User: The target is HybE, a [NiFe]-hydrogenase assembly chaperone from Betaproteobacteria.

Target sequence: MNQRLRVPAFRPPLPPPAAAIADDPSQRLEAMYRRIWAAGMCDLPFVNPALAVEALGFRRWQGDWVGALITPWFLNLFILPGGGTLWSELPSGERCKVAFPVGTLEFIADHDAAADAEREIPAYRYCPLFAPVGQFATQDAARGAALAALEVLLAPPPAGESSAGAEAVPALPATPGEGATPLAGGAIGAASVAEAAGERGGPEPRPDSSRRAFFRRVAGR

Starting nanobody: EVQLVESGGGLVQPGGSLRLSCAASGFTFSTSPMGWFRQAPGQEREFVAAITDDGSSTDYSDSAEGRFTISRDNAKNTVYLQMNSLKPEDTGVYFCARLNLAGVNRDNNVWGQGTQVTVSS

Expert: All structures and binding changes here are computed from modelled interfaces, not measured.

User: Is the mutant with Thr58→Arg and Arg106→Gly a better binder than the starting design?

Expert: No, it is predicted to be poorer. In the starting binder, Thr58 in CDR2 only grazes target Phe46, while Arg106 in CDR3 rests against target Leu44. Glycine has no side chain to supply that packing, but the mutant cannot be placed reliably, and neither edit can be blamed alone.

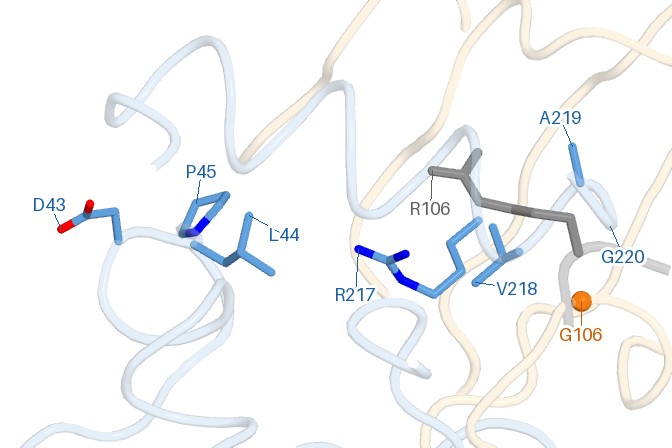
Arg106→Gly near target Asp43, Leu44 and Pro45, with the old side chain gray, the new residue orange and target residues blue. Here and below, any dashes link polar atoms that lie close in one sampled model; some don't hold up in repeat predictions, and the text doesn't count them.

User: Good or bad for binding: Ala50→Asp?

Expert: Bad, by prediction. Ala50 in CDR2 sits against target Pro45 and Phe46. The mutant's pose is uncertain, but a charged carboxylate probably suits this nonpolar patch less well than a methyl group.

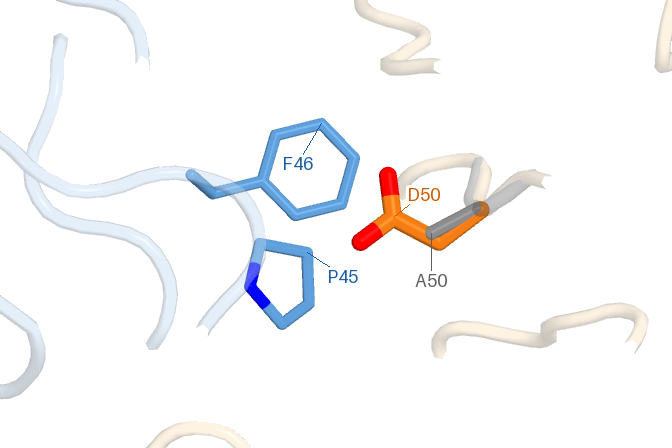
Ala50→Asp beside target Pro45 and Phe46.

User: Is complex formation favoured or disfavoured by Ile51→Trp with Asp59→Val?

Expert: Disfavoured, in the model. Within CDR2, Ile51 just brushes target Phe46, whereas Asp59 packs against it and hydrogen-bonds to its backbone. Valine's side chain cannot make that bond, though with paired edits and no dependable pose, the cause stays open.

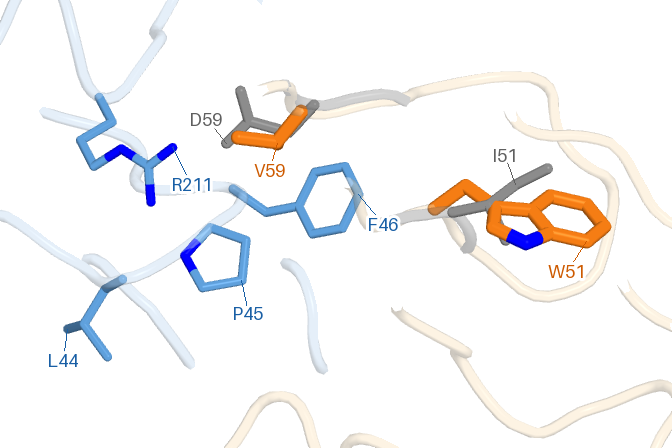
Asp59→Val and Ile51→Trp with target Leu44, Pro45, Phe46 and Arg211.

User: Is Arg106→Ser bad news for binding?

Expert: Yes, predicted binding suffers. No trustworthy pose emerges, but serine may be too short to replace the contact that the long arginine makes with target Leu44.

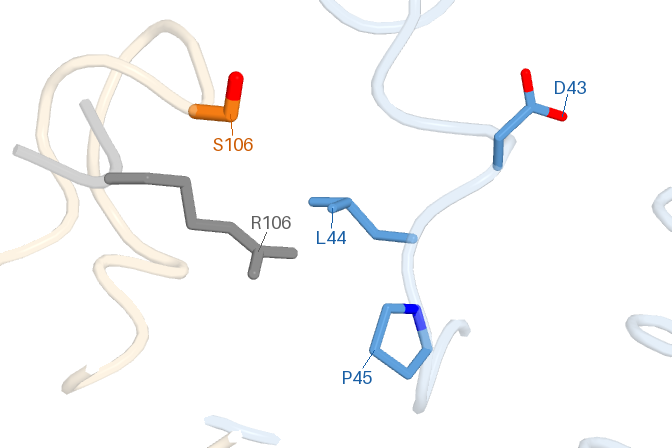
Arg106→Ser near target Asp43, Leu44 and Pro45.

User: Does Asp59→Gly make a better binder than the running best?

Expert: No, it is expected to bind more poorly. The mutant's placement is unclear, but the edit removes the side chain that packs and hydrogen-bonds at target Phe46, and it may also loosen CDR2.

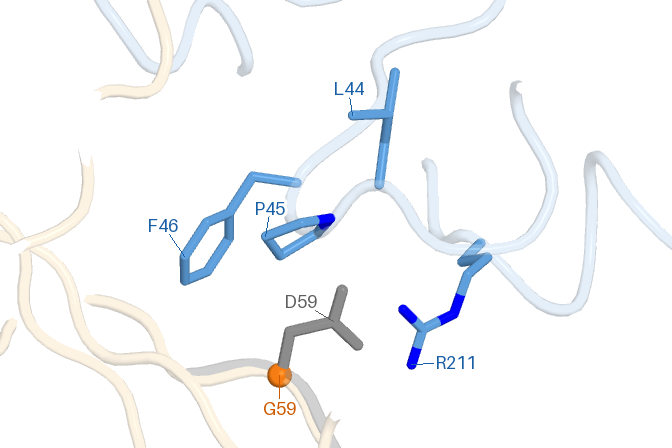
Asp59→Gly near target Pro45, Phe46 and Arg211.

User: Is Asp59→Tyr good or bad for binding?

Expert: Bad, the prediction says, and the new contacts are unresolved. Since both tiny glycine and bulky tyrosine fall short, aspartate's particular reach and hydrogen bond to the backbone of target Phe46 probably matter.

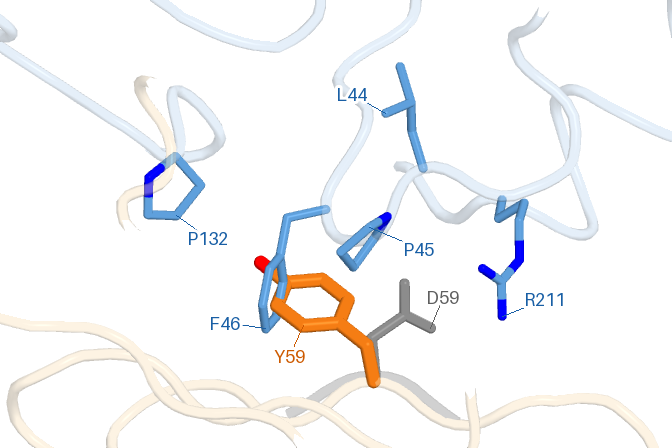
Asp59→Tyr with target Pro45, Phe46, Pro132 and Arg211.

User: Do Ser32→Tyr and Gly103→Ser together favour or disfavour the complex?

Expert: They favour it in the model, and this mutant becomes the running best. Binder position 32, in CDR1, has no consistent target contact before or after. In CDR3, Gly103 skims target Trp73 and Tyr126, and serine extends that light contact to Phe74 and Asp110. The binder shifts, and its Arg106 leaves target Leu44. These contacts do not clearly explain the gain, and neither edit can take sole credit.

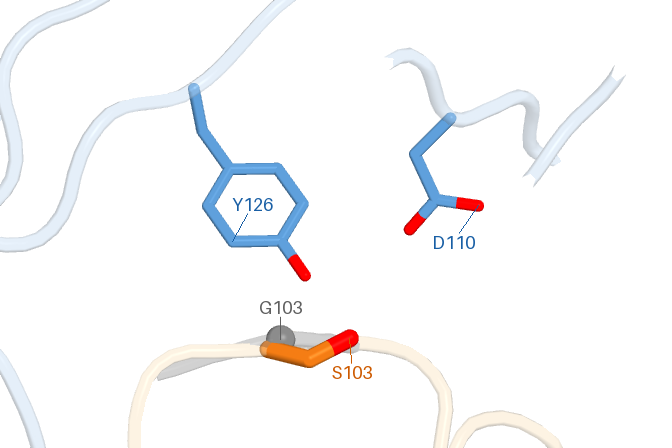
Gly103→Ser beside target Asp110 and Tyr126.

User: Does Arg106→Trp spell trouble for binding?

Expert: Yes, computed binding suffers badly. In the running best, Arg106 lies against target Asp43 and forms a salt bridge with it. The mutant has no reliable pose, but a rigid, neutral ring cannot keep that charge pairing, which may explain the loss.

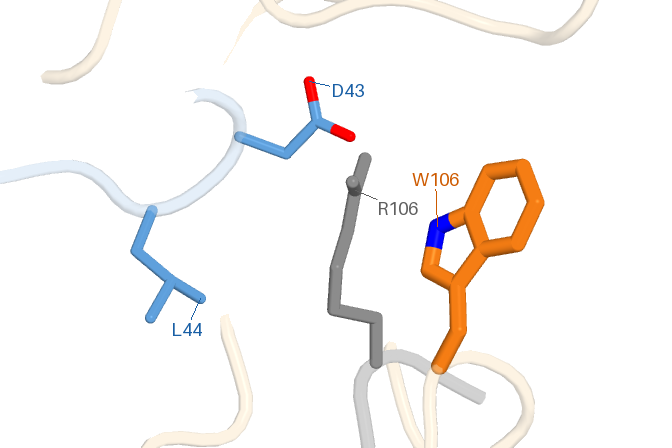
Arg106→Trp beside target Asp43 and Leu44.

User: Is the Leu101→Phe mutant a better binder than the running best?

Expert: No, it is predicted to be far poorer. Leu101 in CDR3 nestles against target Phe46 and Ala131. Phenylalanine is also hydrophobic, so its larger, flat shape is the likelier problem, although where it would sit is uncertain.

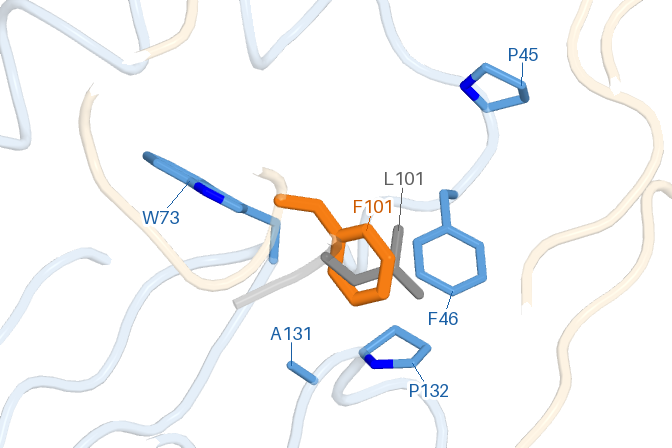
Leu101→Phe among target Phe46, Trp73, Ala131 and Pro132.

User: Good or bad for binding: Thr58→Met with Leu101→Tyr?

Expert: Very bad, as modelled, with no convincing pose. Thr58 hardly reaches target Phe46, while Leu101 packs against both it and Ala131. Another aromatic ring in place of leucine may fit poorly, but the methionine could contribute too.

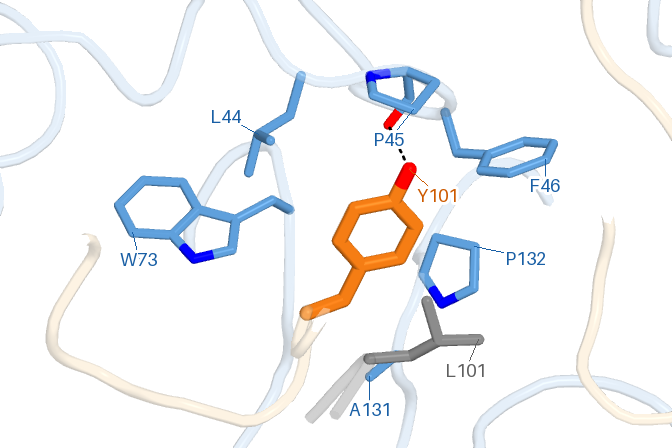
Leu101→Tyr among target Phe46, Trp73, Ala131 and Pro132.

User: Is complex formation favoured or disfavoured by Ser57→Asp?

Expert: Favoured, by prediction, so the edit joins the running best. Ser57 in CDR2 only brushes target Phe46, whereas aspartate packs against it and forms a salt bridge with target Arg206. The pose also moves, bringing the binder's framework Phe47 against target Arg212 and letting binder Asn105 hydrogen-bond to target Asp110. The gain may be spread over these contacts.

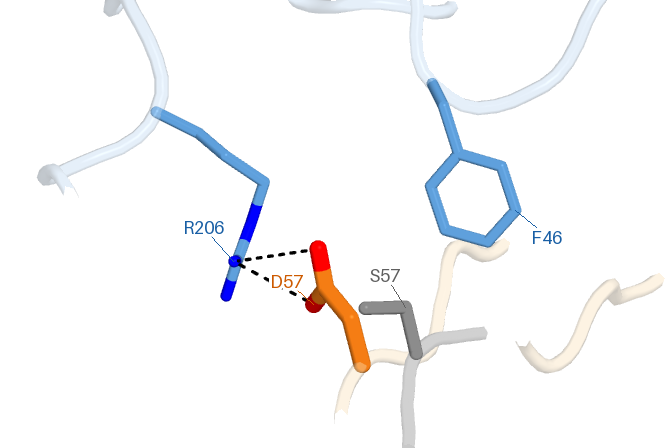
Ser57→Asp with target Phe46 and Arg206.

User: Is Val104→Gly bad news for binding?

Expert: No, good news: predicted binding rises, and this mutant is the new running best. Val104 in CDR3 packs against target Ile36, Leu44 and Trp73, while glycine merely grazes Ile36, Trp73 and Phe74. The binder also loses its Asp57 salt bridge and Asn105 hydrogen bond, but its Ser103 gains a backbone hydrogen bond to target Trp73. Glycine's flexibility may let the loop settle in a way that outweighs those losses.

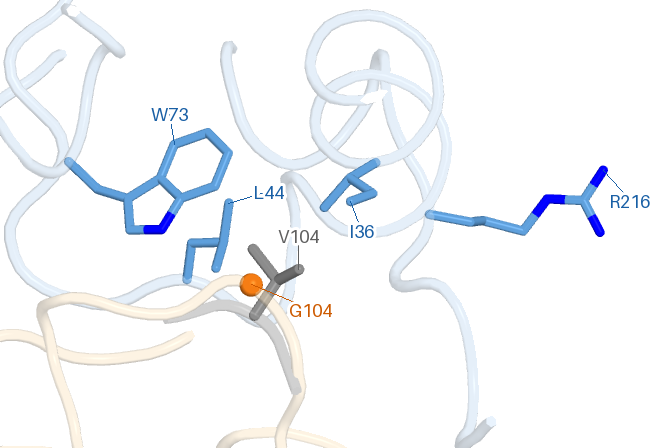
Val104→Gly near target Ile36, Leu44 and Trp73.

User: Does Asp57→Ala give a better binder than the running best?

Expert: No, a poorer one is predicted. Asp57 rests against target Phe46, but alanine scarcely reaches it, and the pose shifts. Serine makes similarly faint contact, and the salt bridge to target Arg206 is already absent, so aspartate's advantage plausibly involves that packing.

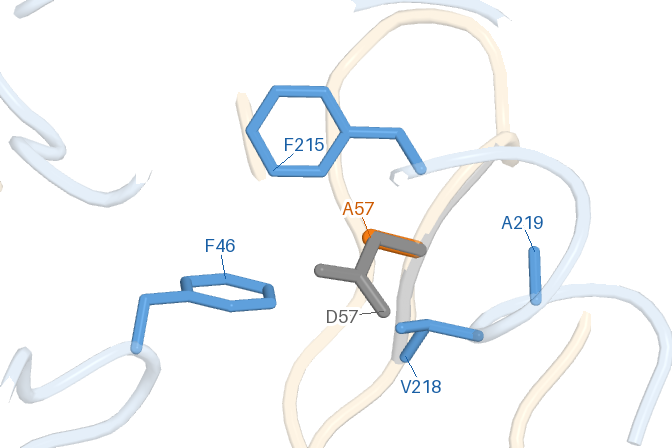
Asp57→Ala with target Phe46, Phe215, Val218 and Ala219.

User: Good or bad for binding: Ala50→Trp with Leu101→Ile?

Expert: Very bad, in the prediction. Both original residues press against target Pro45 and Phe46, and Leu101 also meets target Ala131. Tryptophan could crowd this patch, and isoleucine branches closer to the backbone than leucine. The mutant has no credible placement, and the two effects cannot be separated.

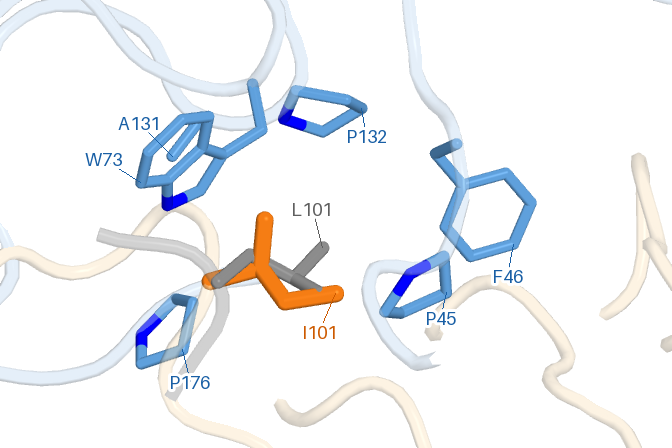
Leu101→Ile among target Pro45, Phe46, Trp73 and Ala131.

User: Does Ala102→Leu favour or disfavour the complex?

Expert: It strongly disfavours the modelled complex. Ala102 in CDR3 sits against target Pro128 and makes a backbone hydrogen bond to target Asn76. The new contacts are uncertain, but leucine's bulk may push the loop out of hydrogen-bonding range.

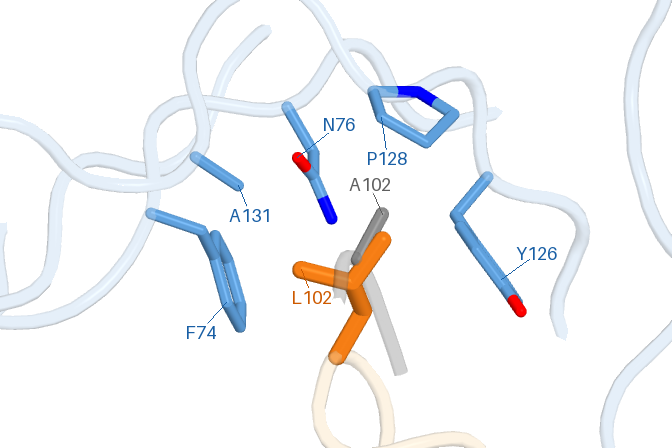
Ala102→Leu near target Phe74, Asn76, Tyr126 and Pro128.

User: Which design ranks best overall?

Expert: The one carrying Ser32→Tyr, Ser57→Asp, Gly103→Ser and Val104→Gly. It is predicted to bind far better than the start, with moderate confidence in its interface.

Its sequence: EVQLVESGGGLVQPGGSLRLSCAASGFTFSTYPMGWFRQAPGQEREFVAAITDDGSDTDYSDSAEGRFTISRDNAKNTVYLQMNSLKPEDTGVYFCARLNLASGNRDNNVWGQGTQVTVSS

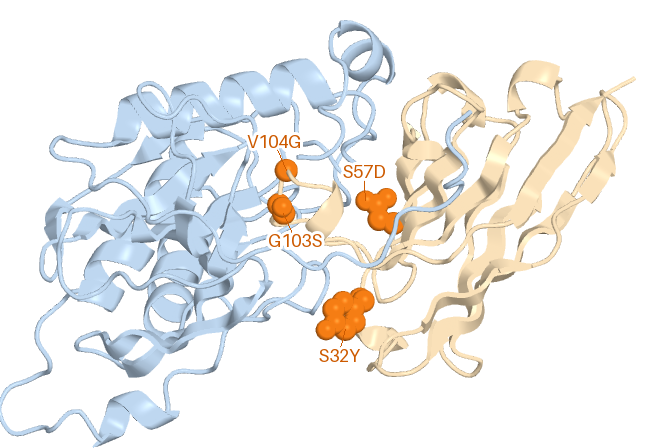
The whole final complex, with the target pale blue, the binder pale orange and side chains that differ from the start as orange spheres.

User: What does this target want from a binder?

Expert: The predictions favour a close fit around target Pro45 and Phe46, supplied by binder Phe47, Ala50, Thr52, Asp57, Asp59 and Leu101. In the binder, they prefer small, nonpolar alanine at 50, leucine at 101, and aspartate at 57 and 59. Asp59 bonds to the backbone of target Phe46 and, in the best design, pairs with target Arg211.

Along CDR3, they favour compact residues and hydrogen bonds. Binder Asn100 and Asn108 bond to target Tyr126 and Asp110, while binder Ala102 and Ser103 make backbone bonds to target Asn76 and Trp73, with glycine preferred over valine at binder position 104. Ser103 is supported only as a pair with binder Tyr32, which lies against target Thr175 in the best design.

The predictions also favour keeping binder Arg106 over serine or tryptophan, although it is not among the final interface contacts. They argue against a carboxylate at binder position 50, shortening Asp57, replacing Asp59, an aromatic ring at 101 and extra bulk at 102.